# Interface edits in an antibody Fv against a tautomerase-like protein

An aspartate on a helix, met by several antibody side chains at once, marked the centre of the modelled site on the target, a 4-oxalocrotonate tautomerase-like domain-containing protein from Alphaproteobacteria. All structures and the effects of all edits were inferred from computational predictions rather than measured.

Target sequence: MPHVMLHLAAGRSEAEKRRLADALADAVTAAIGSPADTISVAIEDVPMDDWPQFHRREIVARPALLFRPPGYTL

Starting Fv: VH: QVQLVQSGAEVKKPGASVKVSCKASGYEFDFYLINWMRQAPGQGLEWMGWIRAANGETTYADKFQGRVTFTLDTSISTAYMELSRLRSDDTAVYYCARGFKMGEIYVVAKWGQGTLVTVSS VL: DVVMTQSPLSLPVTLGQPASISCRSSQSLLNSIGLNMLHWYLQKPGQSPQLLIYLGQYLTWGVPDRFSGSGSGTDFTLKISRVEAEDVGVYYCMQALQTPATFGQGTKLEIK

Predicted complex (target, then binder):
Amino acid sequence: MPHVMLHLAAGRSEAEKRRLADALADAVTAAIGSPADTISVAIEDVPMDDWPQFHRREIVARPALLFRPPGYTL
Amino acid sequence: QVQLVQSGAEVKKPGASVKVSCKASGYEFDFYLINWMRQAPGQGLEWMGWIRAANGETTYADKFQGRVTFTLDTSISTAYMELSRLRSDDTAVYYCARGFKMGEIYVVAKWGQGTLVTVSS
Amino acid sequence: DVVMTQSPLSLPVTLGQPASISCRSSQSLLNSIGLNMLHWYLQKPGQSPQLLIYLGQYLTWGVPDRFSGSGSGTDFTLKISRVEAEDVGVYYCMQALQTPATFGQGTKLEIK
Repeated sequence: MPHVMLHLAAGRSEAEKRRLADALADAVTAAIGSPADTISVAIEDVPMDDWPQFHRREIVARPALLFRPPGYTL
Repeated sequence: QVQLVQSGAEVKKPGASVKVSCKASGYEFDFYLINWMRQAPGQGLEWMGWIRAANGETTYADKFQGRVTFTLDTSISTAYMELSRLRSDDTAVYYCARGFKMGEIYVVAKWGQGTLVTVSS
Repeated sequence: DVVMTQSPLSLPVTLGQPASISCRSSQSLLNSIGLNMLHWYLQKPGQSPQLLIYLGQYLTWGVPDRFSGSGSGTDFTLKISRVEAEDVGVYYCMQALQTPATFGQGTKLEIK
């Protein structure tokens, strides 16, 4: 029962987010074989101006969860 | 809620200095830059520079280098801009604004309410 | 310094009609990772500037979708699909690629 939570800097359309959710679900099936009906995808917008706080709290503070680090620093 | 509250209007004579305060609340002060801009009456916006709240690192626009100083009091989440040797063309509304740098991205977003500084003889 | 040129400088518009504002830079605003370092601000009468659009195209939180931004490199456009009374004010583009950051002259949008 994979659940994907994507945090995304705000400013993309609902249509773009729907396409992204579908692409994420497909990637989960391709990588680990999960059936489509078992996958849920949530997308939560983060205001761009709040990204430094989000980054500190959710990325820097959680190194054990971070399987792919960002290519930027703040 | 993010707020930047600036000190009140100032009237100064040519040759004096002014120090404007910018008190931040509603966010982690050390994670951001404080930018300073000004706007002469009826005119456009002019960027003056920024200070990094975490360590006090500054950048000043060349036009103001030697006359402007940005400082912090992190214990009260406050930034200061001091402009010296004032002249009449320094009459403007001065704004602080929260911003950040992230790799090769620089953004200025939330602005304070502005501080009118009038320089007149 | 990067020179930012806006046109028109004055834009009278009938309520409900579209509006378009141009911003041109003296050099490309693309950074090394392909993002346009261009932001749009609105200064409503008597208020401080507010960020509307960042990186040329992304709407700031709470900005209605009748606003859009497009363009790349040196030429950028802000569009309002249907102008409302609350859209009145001065629009500024700002380049954030090179120090000093610089603003366009402003475009004053008015209801005629």

Residues were numbered sequentially along each chain. In the starting model, the heavy chain covered that aspartate, target Asp49, along with its helix and the target's C-terminal loop. The light chain met target Ala10 to Arg12 and Asp45 to Met48.

## Round 1: heavy-chain Y32D / light-chain Y54N

Introducing heavy-chain Y32D with light-chain Y54N was predicted to lower binding sharply from the start. Heavy-chain Tyr32 had hydrogen-bonded to the backbone of target Asp49, and light-chain Tyr54 to that of target Ala10. With small polar residues replacing both rings, the Fv could not be placed reliably, and the two effects could not be separated.

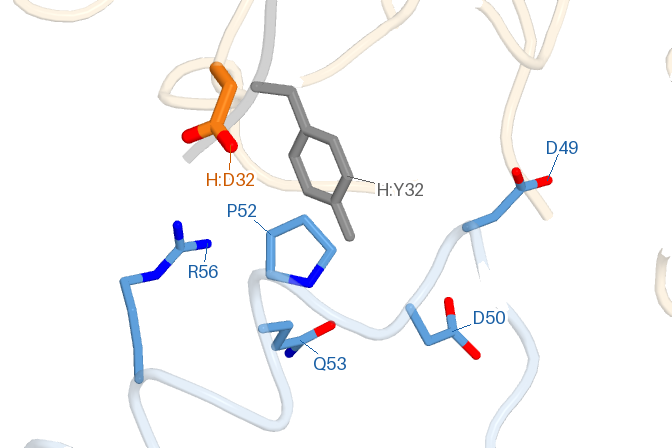
Heavy-chain Y32D is shown near target Asp49, Pro52 and Gln53, with the old side chain gray, the new one orange and target residues blue. Here and below, any dashes link polar atoms that lie close in one sampled model; a bond that most other predictions lack is treated as absent in the text.

## Round 2: heavy-chain Y32T/F100K

For heavy-chain Y32T/F100K, computed binding was far lower than at the start. Heavy-chain Tyr32 had rested against target Pro52 and Gln53, and heavy-chain Phe100 against target Met48, Asp49 and Pro52. The variant gave no dependable complex. This surface may have needed aromatic cover more than another positive charge near its aspartates.

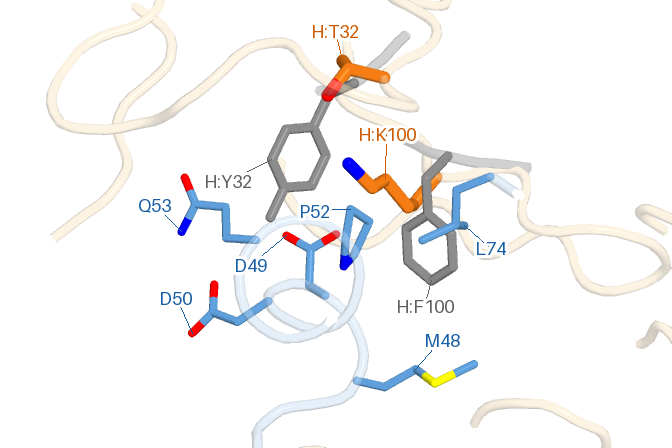
Heavy-chain Y32T/F100K is laid onto the earlier design's pose beside target Met48, Asp49, Pro52 and Gln53.

## Round 3: light-chain Y54R

With light-chain Y54R included, the binder was expected to underperform the starting design. This framework tyrosine had bridged two target segments, bonding to the Ala10 backbone while leaning on Met48. Arginine can donate hydrogen bonds, but its charge and flexibility probably suited that spot poorly. Its contacts could not be assigned, because the binding geometry was uncertain.

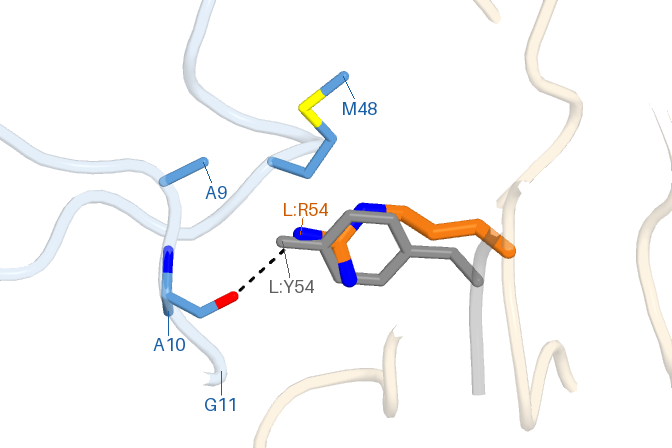
Light-chain Y54R is shown with target Ala10, Gly11 and Met48.

## Round 4: light-chain Y54M

The light-chain Y54M variant's predicted binding fell short of the start, which remained the best design so far. Methionine kept hydrophobic character but had neither a ring nor a hydroxyl to offer target Met48 and Ala10, and again no trustworthy arrangement emerged. Taken with the arginine result, this suggested that tyrosine's combination of shape and hydrogen bonding mattered.

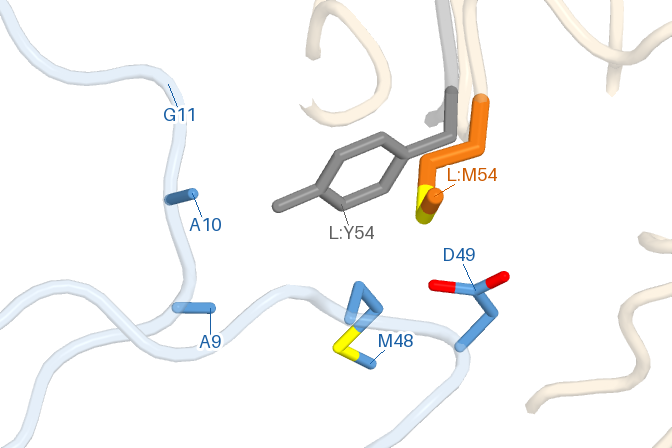
Light-chain Y54M is shown with target Ala10, Met48 and Asp49.

## Round 5: heavy-chain F31Q

The heavy-chain F31Q variant's engagement with the target was predicted to intensify, and the edit was carried forward. In CDR-H1, phenylalanine had lain against target Pro52, Gln53 and Arg56. Glutamine preserved that packing and added a hydrogen bond to the Pro52 backbone. Heavy-chain Glu28 and Asp30 also gained salt bridges to target Arg56, although Glu28 stopped packing against target Gln53. A long polar side chain appeared to suit this largely polar helix face.

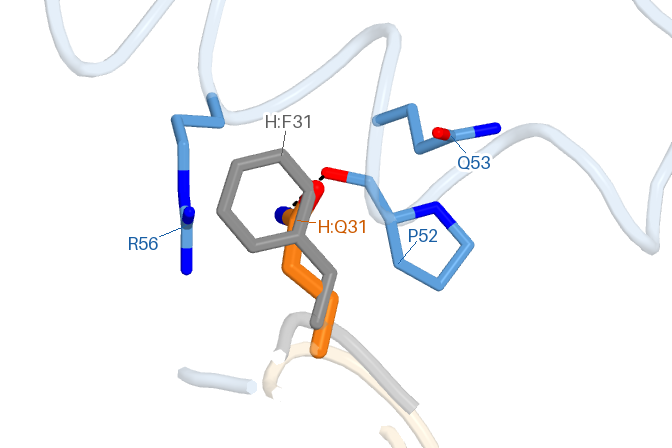
Heavy-chain F31Q is shown against target Pro52, Gln53 and Arg56.

## Round 6: heavy-chain E28D

Introducing heavy-chain E28D left modelled binding about level with the F31Q design, and the edit was not kept. The shorter acid retained a backbone hydrogen bond to target Gln53 and packed against that residue, but gave up the salt bridge to target Arg56. The gain and loss may have offset each other.

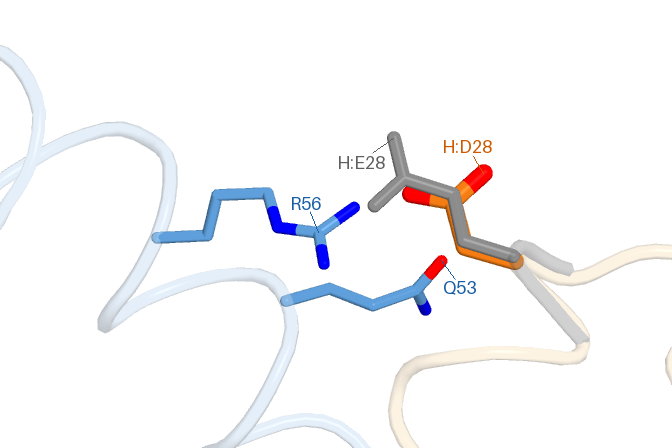
Heavy-chain E28D is shown beside target Gln53 and Arg56.

## Round 7: heavy-chain Q31N

For heavy-chain Q31N, predicted binding was lower than for the best design so far. Asparagine touched target Arg56 and hydrogen-bonded to it, but lost the bond to the target Pro52 backbone and the packing against Pro52 and Gln53. Being one methylene shorter, it probably could not span the same stretch of helix.

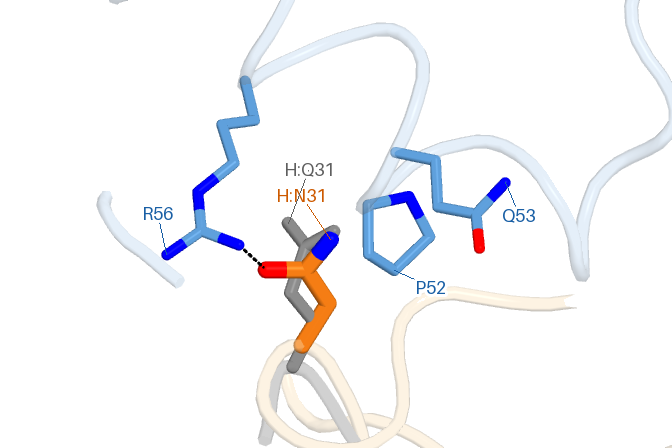
Heavy-chain Q31N is shown with target Pro52, Gln53 and Arg56.

## Round 8: heavy-chain E28D/Q31V

With heavy-chain E28D/Q31V included, the binder was expected to track the best design so far closely, and the pair was not adopted. Valine still contacted target Pro52 and Arg56 but lacked glutamine's hydrogen bond. Heavy-chain Asp28 formed a salt bridge with target Arg57 in place of Arg56, possibly compensating. Across the interface, light-chain Tyr58 lost its packing against target Arg12.

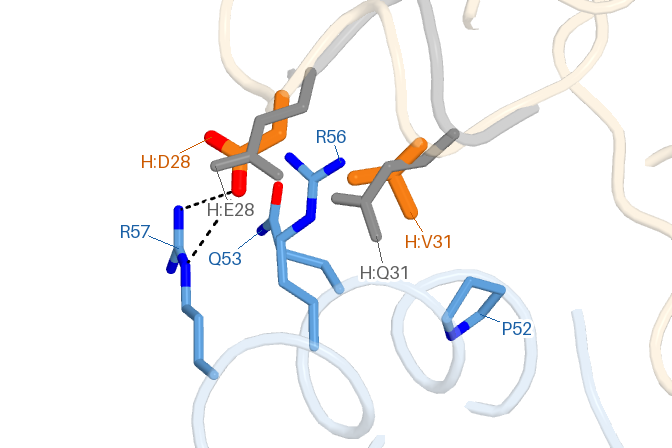
Heavy-chain E28D/Q31V is shown with target Pro52, Gln53, Arg56 and Arg57.

## Round 9: heavy-chain V107F

The heavy-chain V107F variant's computed binding surpassed that of the F31Q design, making heavy-chain F31Q/V107F the best design so far. Valine at this CDR-H3 position had only grazed target Met48, whereas phenylalanine lay against both Met48 and Asp49. The larger ring plausibly filled spare room at the centre of the site.

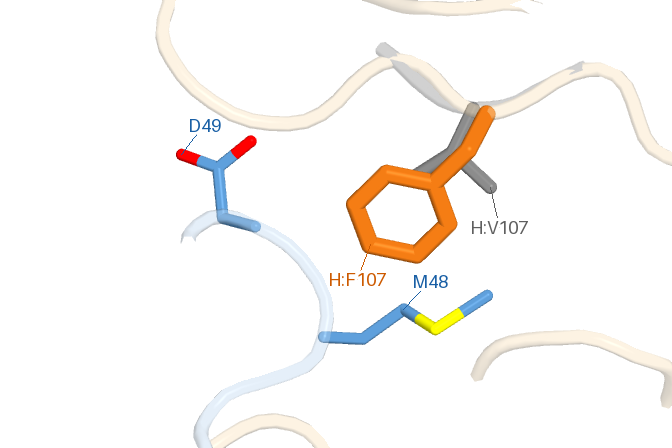
Heavy-chain V107F is shown next to target Met48 and Asp49.

## Round 10: heavy-chain Q31V

Introducing heavy-chain Q31V alone was predicted to lower binding relative to F31Q/V107F. Valine maintained contact with target Pro52, Gln53 and Arg56, but its side chain could not bond to the Pro52 backbone. Heavy-chain Tyr32 also lost a hydrogen bond to target Gln53. A new salt bridge from heavy-chain Glu28 to target Arg57 apparently did not make up the difference.

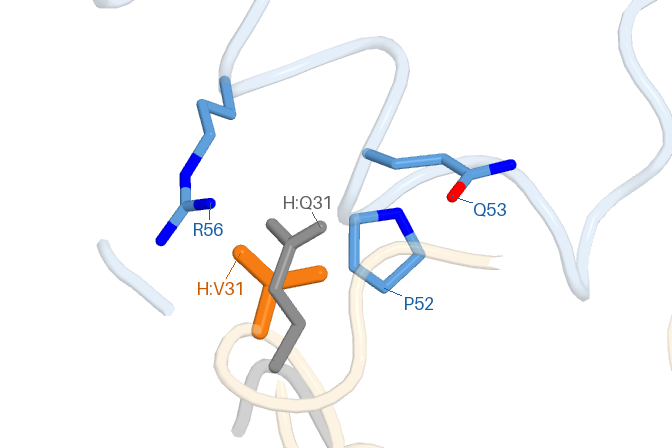
Heavy-chain Q31V is shown against target Pro52, Gln53 and Arg56.

## Round 11: heavy-chain Q31V / light-chain Y58S

For heavy-chain Q31V with light-chain Y58S, modelled binding was far lower than for F31Q/V107F. The valine behaved much as before. In CDR-L2, light-chain Tyr58 had covered target Gly11 and Arg12 and hydrogen-bonded to the latter, whereas serine made no lasting contact. Light-chain Trp61 also lost touch with target Asp45. The steeper drop than with Q31V alone implicated removal of the tyrosine.

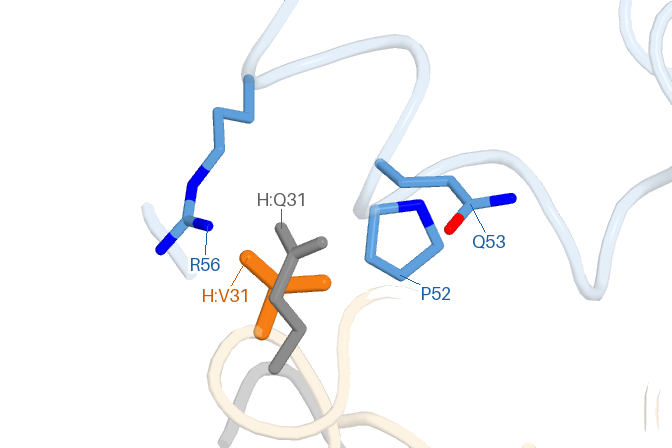
Heavy-chain Q31V is shown near target Pro52, Gln53 and Arg56.

## Round 12: heavy-chain M102V

With heavy-chain M102V included, the binder was expected to trail the best design so far. Methionine had extended from CDR-H3 to target Trp51, Tyr72 and Leu74, while valine reached only the latter two. The main-chain hydrogen bond between heavy-chain Gly103 and target Thr73 also disappeared. A long, unbranched side chain may both fill this hydrophobic patch and keep the neighbouring backbones aligned.

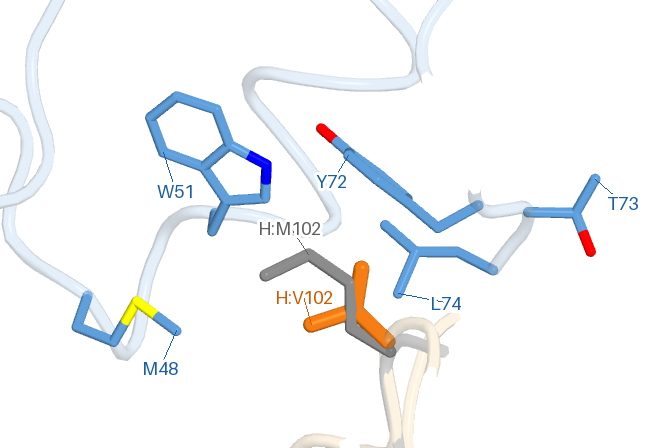
Heavy-chain M102V is shown among target Trp51, Tyr72, Thr73 and Leu74.

## Round 13: heavy-chain E28D / light-chain T60N

The variant combining heavy-chain E28D with light-chain T60N was predicted to engage the target more strongly than F31Q/V107F, and both edits were carried forward. Heavy-chain position 28 exchanged its salt bridge to target Arg56 for a backbone hydrogen bond to target Gln53, and heavy-chain Arg98 lost its salt bridge to target Asp50. Neither threonine nor asparagine at light-chain position 60 touched the target consistently. These contacts did not explain the gain. E28D alone had been neutral, but in an earlier background, so neither edit could be credited.

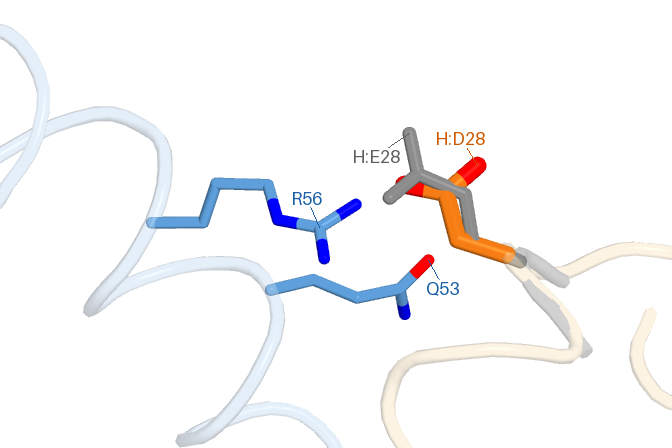
Heavy-chain E28D is shown with target Gln53 and Arg56.

## Round 14: light-chain Y58F

Introducing light-chain Y58F left predicted binding essentially intact relative to the round 13 design, and tyrosine was retained. Phenylalanine covered target Gly11 and Arg12 without the hydrogen bond to Arg12. Set beside the serine variant, this suggested that the ring supplied most of the position's value.

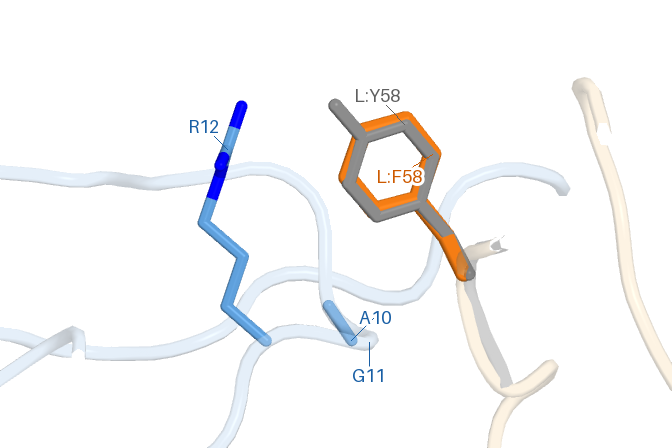
Light-chain Y58F is shown beside target Ala10, Gly11 and Arg12.

## Round 15: heavy-chain Y32A

For heavy-chain Y32A, computed binding was far lower than for the best design so far. Tyrosine had hydrogen-bonded to target Gln53 and the Asp49 backbone while resting on Pro52 and Gln53, and alanine sustained none of this. Heavy-chain Phe100 and Ala109 also lost contact with target Leu74 and Asp49, respectively, so the tyrosine may have helped to seat CDR-H3.

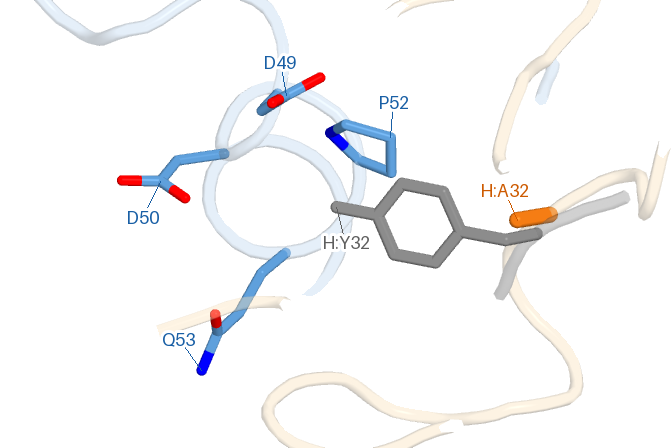
Heavy-chain Y32A is shown with target Asp49, Pro52 and Gln53.

## Round 16: heavy-chain Q31N/Y32F

With heavy-chain Q31N/Y32F included, the binder was expected to underperform the best design so far. Phenylalanine preserved the ring packing but lost the hydrogen bonds to target Asp49 and Gln53. Asparagine traded packing against target Pro52 and Arg56 for a hydrogen bond to Arg56, and heavy-chain Arg98 regained its salt bridge to target Asp50. Because Q31N had been unfavorable alone, the cost of removing the hydroxyl remained unresolved.

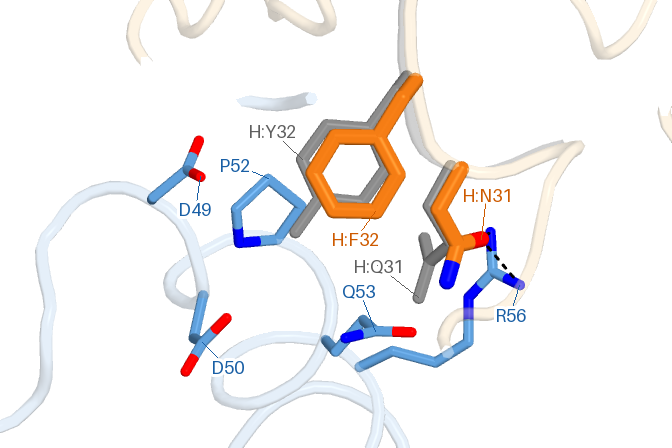
Heavy-chain Q31N/Y32F is shown with target Asp49, Pro52, Gln53 and Arg56.

## Heavy-chain E28D/F31Q/V107F with light-chain T60N

The round 13 design was the best overall, with a confidently modelled interface and predicted binding far above that of the start.

Final Fv: VH: QVQLVQSGAEVKKPGASVKVSCKASGYDFDQYLINWMRQAPGQGLEWMGWIRAANGETTYADKFQGRVTFTLDTSISTAYMELSRLRSDDTAVYYCARGFKMGEIYFVAKWGQGTLVTVSS VL: DVVMTQSPLSLPVTLGQPASISCRSSQSLLNSIGLNMLHWYLQKPGQSPQLLIYLGQYLNWGVPDRFSGSGSGTDFTLKISRVEAEDVGVYYCMQALQTPATFGQGTKLEIK

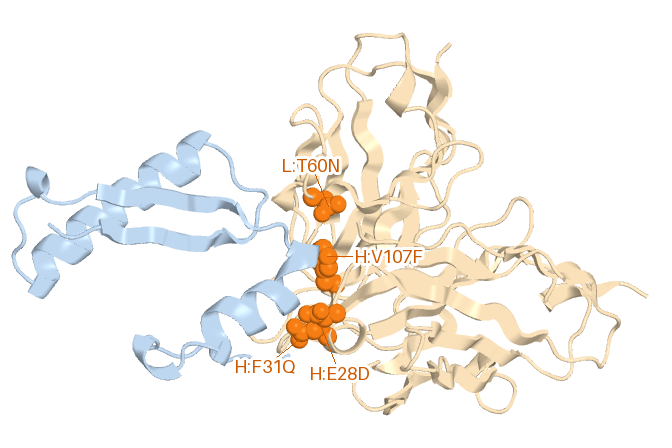
The whole final complex is shown with the target pale blue, the binder pale orange and side chains that differ from the start as orange spheres.

## What the predictions favored

The predictions favored aromatic cover around target Met48, Asp49 and Pro52, supplied by heavy-chain Tyr32, Phe100 and Phe107, with heavy-chain Arg98 pairing with the aspartate. Phe100 was never edited alone and Arg98 was never edited, so their roles rested mainly on contacts. Glutamine was preferred at heavy-chain position 31, although its bond to target Pro52 was absent from the final model, so reach and polarity may have mattered more than that bond. Heavy-chain position 28 accepted either acid, and position 102 favored methionine, which reached target Trp51.

On the light chain, the models preferred tyrosine at position 54, between target Ala10 and Met48, and either tyrosine or phenylalanine at position 58, over target Gly11 and Arg12. They argued against shortening heavy-chain Gln31 or Met102, against arginine or methionine at light-chain position 54, and most strongly against small side chains in place of the rings at heavy-chain position 32 and light-chain position 58.